# Shaping a minibinder against a VRR-NUC domain-containing protein

Target, a VRR-NUC domain-containing protein: MAAEKNFENRVKAYLKSKGVWYIKYWGGARFTKSGIPDLLACVNGKFVAIELKAPNGKPSELQLYTIEQIKKAGGKAFVLYPKDFNKFKEWMEHEM

Starting minibinder: SEKEEAEFLAFIATQIMRTVMAGKDFDSKSTVKKLISSFEKKGVSKEFMKEAFENFKATFRANGKKEGEKLAEKLLEELS

Computed backbone of the complex, before any changes:
Amino acid sequence: MAAEKNFENRVKAYLKSKGVWYIKYWGGARFTKSGIPDLLACVNGKFVAIELKAPNGKPSELQLYTIEQIKKAGGKAFVLYPKDFNKFKEWMEHEM
Amino acid sequence: SEKEEAEFLAFIATQIMRTVMAGKDFDSKSTVKKLISSFEKKGVSKEFMKEAFENFKATFRANGKKEGEKLAEKLLEELS
């Protein structure tokens, strides 16, 4: 529980440091389990949706389905674990 | 169904974000109306769409993104 929030804060700090336009998706009571990824970002004119997980977390079937639908709609979407954060940052540097 | 609702949410999130990134409004109200009709035919209710647009509006507001909030407002207007 706390590990996922700590990772979220690290990712947000990184995005802020690079001036990336993003929002944290807020599901409210109705959409808490909507499958929409946690962070919705604009990276060099591309929509990038990021589902954050603690090291032991697993995405739900609905989260995976929603990620695939975002890709079909023309966006980029994926699950991000702390172990892959450095690779994510390298990827971002190439996309920016 | 849950999957059709998720498809709607994914599509609308993608379109809102792409429109915000372009620094523009939606190209035409007819495009928005066609989108609404298409998902209505797939079984996604206008009530669900309204709630989703309100949720995106609240999300943009909470993040301090006025341009996104305004786009969500226009989507709500097209439902009414």

The binder's helix 1 ran from the target's helical residues L62, Y65, Q69 and A73 to a hydrophobic patch formed by W21, L40 and F47. Helix 3 lay against the target's I23 and the loop carrying Y25, R30 and F31. Every structure and binding outcome described here was computed, not measured.

Each round altered the template, meaning the best design so far, and was judged against it.

## The hydrophobic patch and the target loop

Round 1 combined M17Q, F48P and E51Q, and the modelled interface deteriorated sharply. Binder M17 had packed against the target's W21, L40, A41 and F47, whereas glutamine reached only W21 and F47. Positions 48 and 51 both let go of the target's R30 and F31. A polar group in a greasy patch and a proline in a helix were both plausible liabilities.

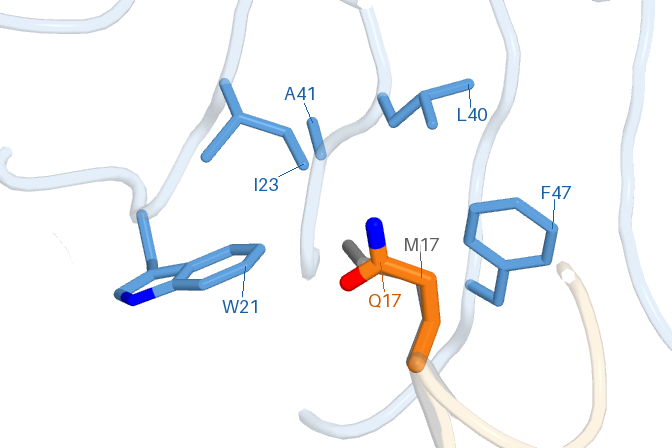
M17Q near target W21, L40, A41 and F47, with the old side chain gray, the new one orange and target residues blue. Only one of the repeated predictions is pictured each time, with dashes for its possible hydrogen bonds; the text counts only contacts that most of the models share.

In round 2, N55H left predicted binding about level. Histidine kept the hydrogen bond to target Y25 and the packing on Y25 and F31, but lost asparagine's bonds to the backbone of W26 and G27. New binder contacts, L9 with target S34 and F11 with target A73, may have compensated.

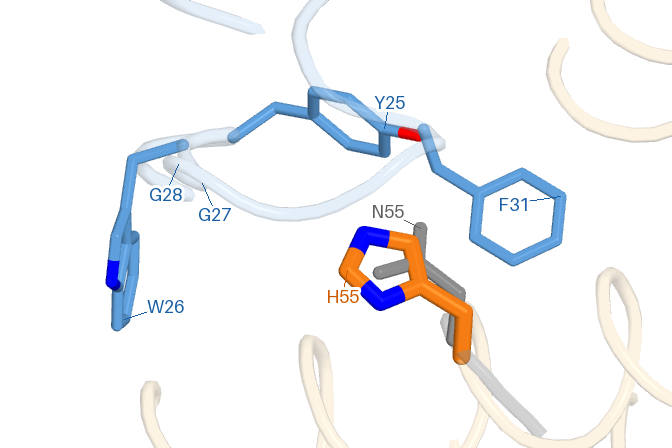
N55H beside target Y25, W26, G27 and F31.

Round 3 tested E51Q alone, with no appreciable effect in silico. The salt bridge to target R30 became a hydrogen bond, and packing on F31 persisted. The charge seemed dispensable, which points to the other changes as the trouble in round 1.

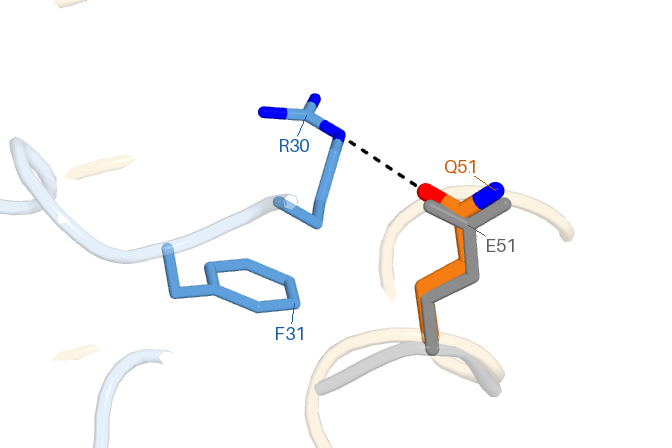
E51Q with target R30 and F31.

Round 4, M21A, gave a better predicted binder and became the template. Methionine had touched the target's C42, G45, K46 and F47, and alanine kept all but F47. Binder V20 now reached target C42, and binder F11 met target A73. The smaller side chain may have let helix 1 settle more comfortably.

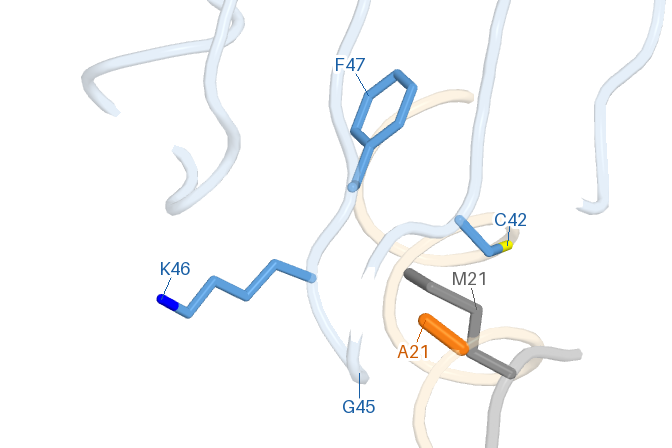
M21A facing target C42, G45, K46 and F47.

With L9F in round 5, the design was predicted to bind more weakly. The ring retained leucine's contacts with target F31 and I36 and added S34, but binder A52 lost touch with F31. The extra bulk possibly disturbed packing around that loop.

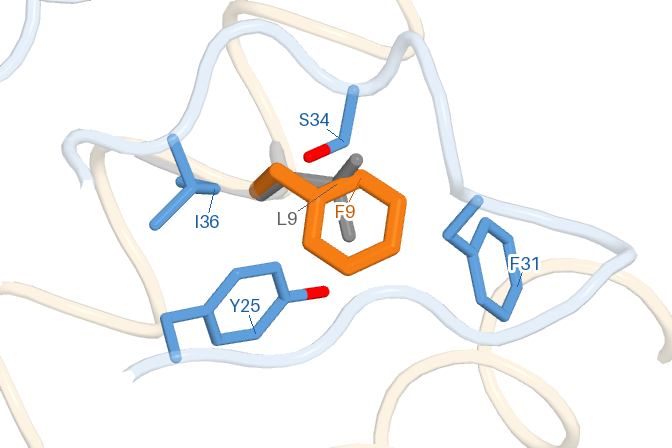
L9F among target Y25, F31, S34 and I36.

Round 6 introduced E51D, and the modelled interaction held steady. Although shorter, aspartate still paired with target R30 and packed on F31.

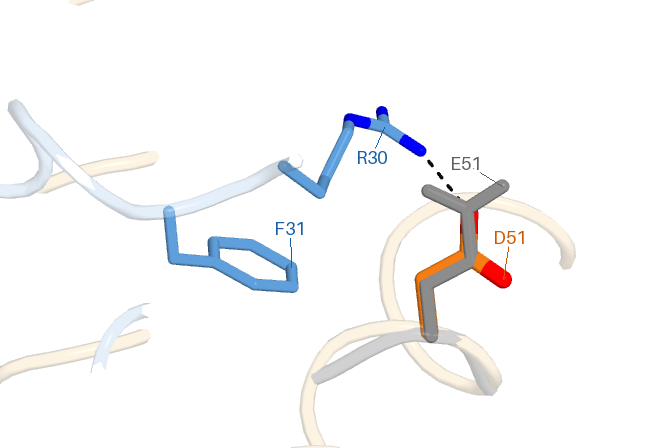
E51D next to target R30 and F31.

## Helix 1 along the target's helical face

E2D, in round 7, made little difference to predicted binding. Glutamate had rested on target L62, which aspartate only grazed, so this contact at the tip of the helix probably contributed little.

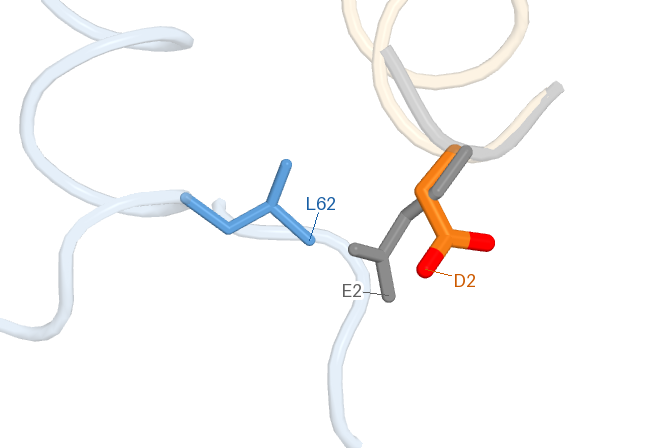
E2D near target L62.

Round 8 brought A6Q, E51S and F56Y, which together underperformed badly in silico. Q6 kept alanine's packing on target L62 and Y65 and added hydrogen bonds to T66 and the S34 backbone. S51 hydrogen-bonded to target R30 in place of the salt bridge, and Y56 stayed on target Y25. However, binder E2, E7 and F11 lost their contacts along the helical face. Glutamine may have wedged the helices apart, though it was never tested alone.

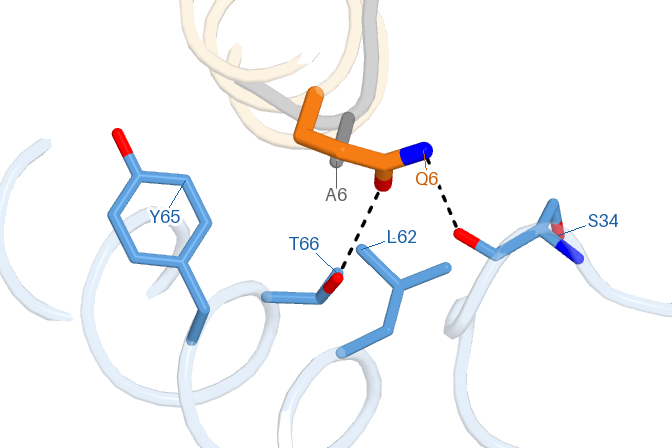
A6Q with target S34, L62, Y65 and T66.

For round 9, E7I, A13P and F56L produced a much poorer predicted binder. Position 7 switched from target Q69 to Y65, P13 made only glancing contact, like alanine before it, and L56 remained on target Y25. Binder A6, A10 and T14 lost their respective contacts with target Y65, Q69 and A73. That pattern would fit proline distorting helix 1, since it cannot donate a backbone hydrogen bond.

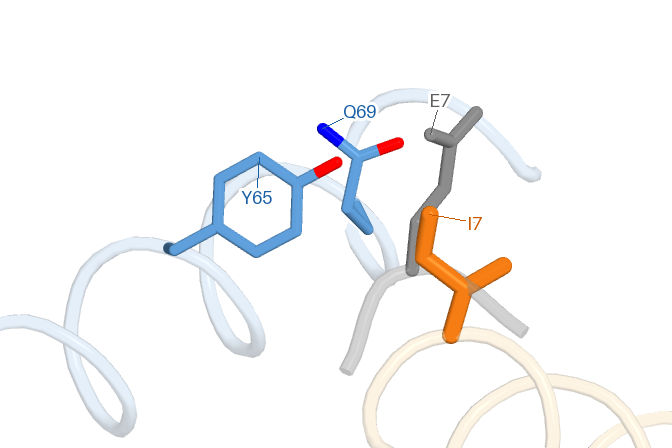
E7I beside target Y65 and Q69.

In round 10, R18I performed about as well as the template in silico. Arginine's hydrogen bond to the backbone of target A73 disappeared, but isoleucine still packed on G74.

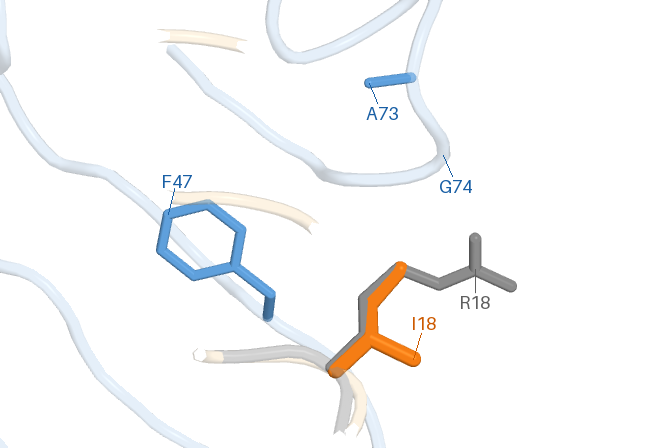
R18I near target F47, A73 and G74.

Round 11 tried R18V, and the modelled interaction got weaker. Valine gave up both target A73 and G74, merely brushing C42, G45 and F47. Nearby packing shifted, with binder V20 leaving target C42 and binder A21 leaving G45. Since isoleucine had managed without the hydrogen bond, valine's shorter reach was the likelier problem.

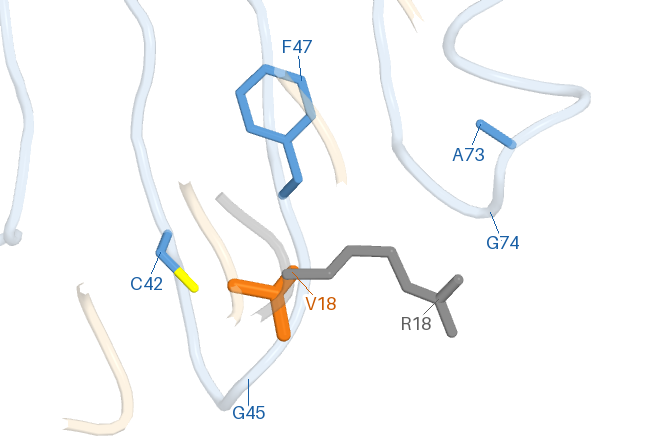
R18V with target C42, G45, F47, A73 and G74.

## The centre of the interface and its flanks

Round 12 joined K3L, E7M and M17N, and the design was predicted to bind far more weakly. The model could not place the binder reliably, so no new contacts could be read. Binder K3 and E7 had lain on target Y65 and Q69, and binder M17 in the hydrophobic patch. A short, polar asparagine in that patch was a reasonable suspect.

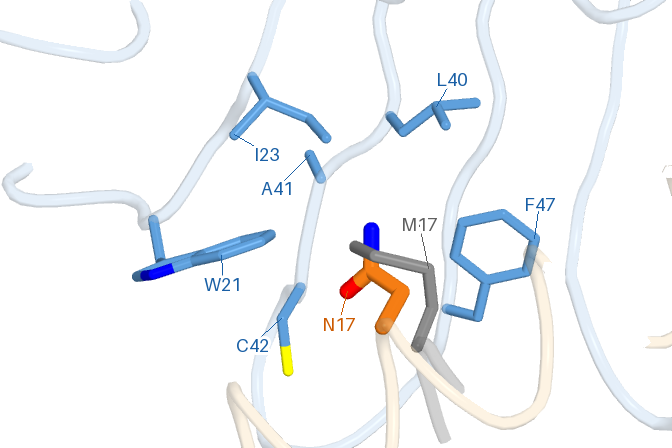
M17N and target W21, I23, L40, A41, C42 and F47.

The modelled interface deteriorated in round 13, with E2S, T14V and F60Y. S2 hardly reached target L62, V14 added target I70 to threonine's contacts with F47 and A73, and Y60 stayed on target W21 and I23. As in round 11, binder V20 and A21 lost target C42 and G45, respectively. The contacts did not reveal which change was responsible.

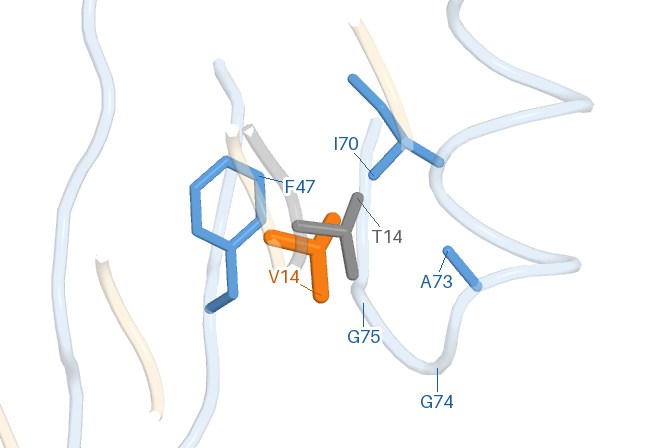
T14V among target F47, I70, A73 and G74.

Round 14, E51A, left the computed interaction essentially unchanged. Alanine packed on target R30 and F31 with no salt bridge, although binder F48 lost R30. Exposed ion pairs often add little, because water competes for both charges.

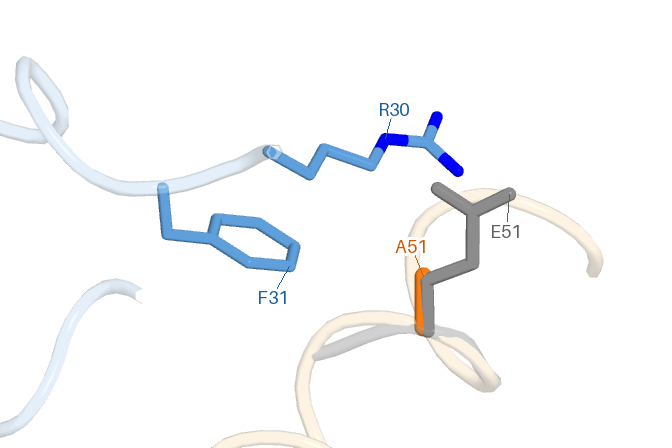
E51A facing target R30 and F31.

K3D, A13E and M17R made round 15 a far poorer predicted binder. No trustworthy binding arrangement emerged. In the template, K3 lay on target Y65, A13 skimmed target I36 and F47, and M17 filled the adjoining patch. Burying charges at 13 and 17 would probably be costly, as they would have to shed their water.

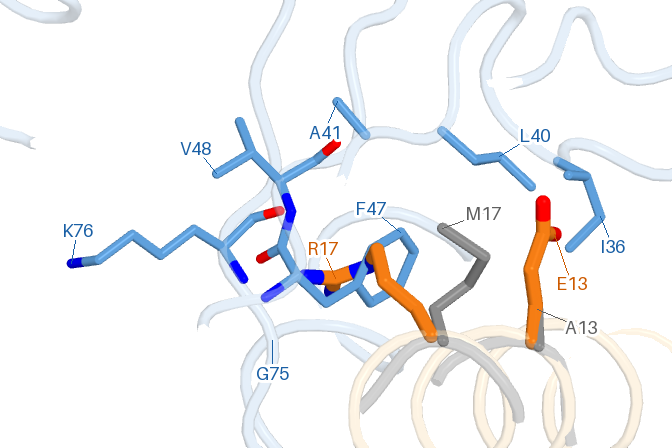
M17R and A13E laid onto the earlier design's pose, near target I36, L40, A41 and F47.

Round 16 applied K3E, E7N and A52N, and the modelled interaction became much weaker. E3 still packed on target Y65, while N7 kept target Q69 and added a hydrogen bond to Y65. Unlike alanine, N52 did not pack on target F31, and binder L9 lost that ring too. Disrupted packing around F31 was one possible cause.

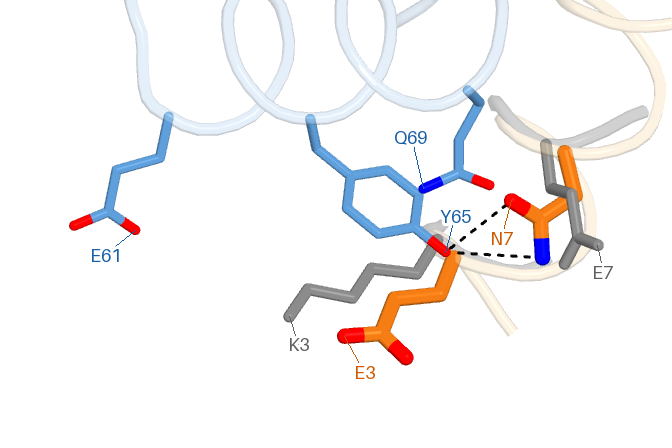
E7N and K3E with target E61, Y65 and Q69.

In round 17, K3L, A13M and A22K outperformed the template in silico and were all carried forward. L3 kept the contact with target Y65, and position 22 still had no consistent partner. Where alanine had scarcely reached the target, M13 packed on I36, L40 and F47. Binder E5 gained a salt bridge to target R30, while binder M17 and V20 lost target A41 and C42, respectively. Methionine filling a hydrophobic gap was the most natural explanation, but no variant isolated it.

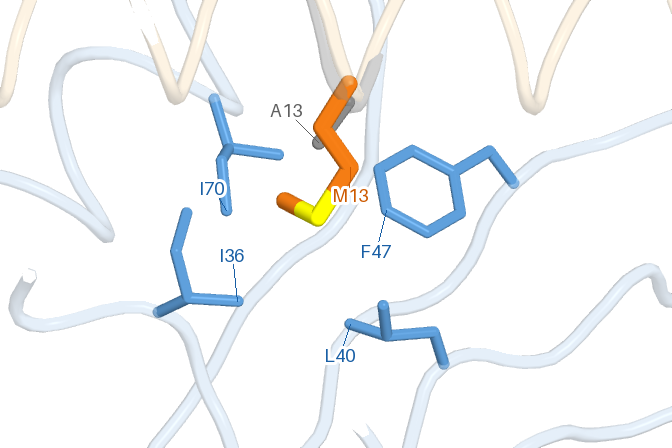
A13M with target I36, L40, F47 and I70.

Round 18 combined A21L, E51A and F60E, and was predicted to bind much more weakly. The binder's position could not be modelled with confidence. Leucine restored bulk where alanine had sat against target C42 and G45, and glutamate replaced a ring that had packed on target W21 and I23. Either seemed a likelier cause than E51A, which was tolerated alone on the previous template.

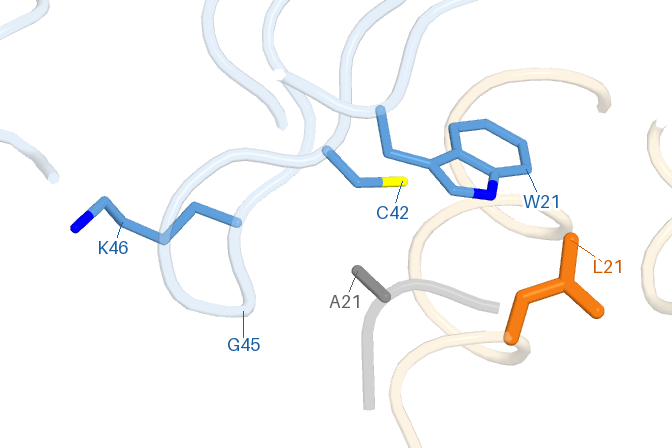
A21L laid onto the earlier design's pose, beside target W21, C42, G45 and K46.

## What this target wants from a binder

The best design came from round 17 and carried K3L, A13M, M21A and A22K. It was a far better predicted binder than the starting design, with a confidently modelled interface.

Its sequence: SELEEAEFLAFIMTQIMRTVAKGKDFDSKSTVKKLISSFEKKGVSKEFMKEAFENFKATFRANGKKEGEKLAEKLLEELS

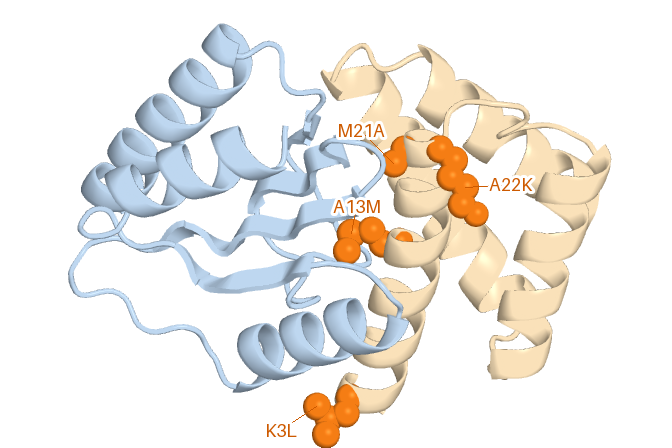
The final complex, with the target pale blue, the binder pale orange and side chains that differ from the start as orange spheres.

The predictions favored a hydrophobic centre, with binder M13 and M17 covering the target's L40 and F47, and a small residue at binder position 21 against target C42 and G45. They preferred leucine to phenylalanine at 9, and arginine or isoleucine to valine at 18. Aromatic binder residues F48, F56 and F60 stayed on target F31, Y25 and the W21–I23 pair, respectively, although their replacements were only tested in combination.

Binder position 51 accepted acidic, neutral polar or small side chains, while 2 and 55 tolerated conservative changes. With the caution that combined changes share the blame, the predictions argued against polar or charged residues at 13, 17, 52 and 60, added bulk at 6, and proline in the contacting helices. Overall, they favored well-fitted nonpolar packing over additional hydrogen bonds.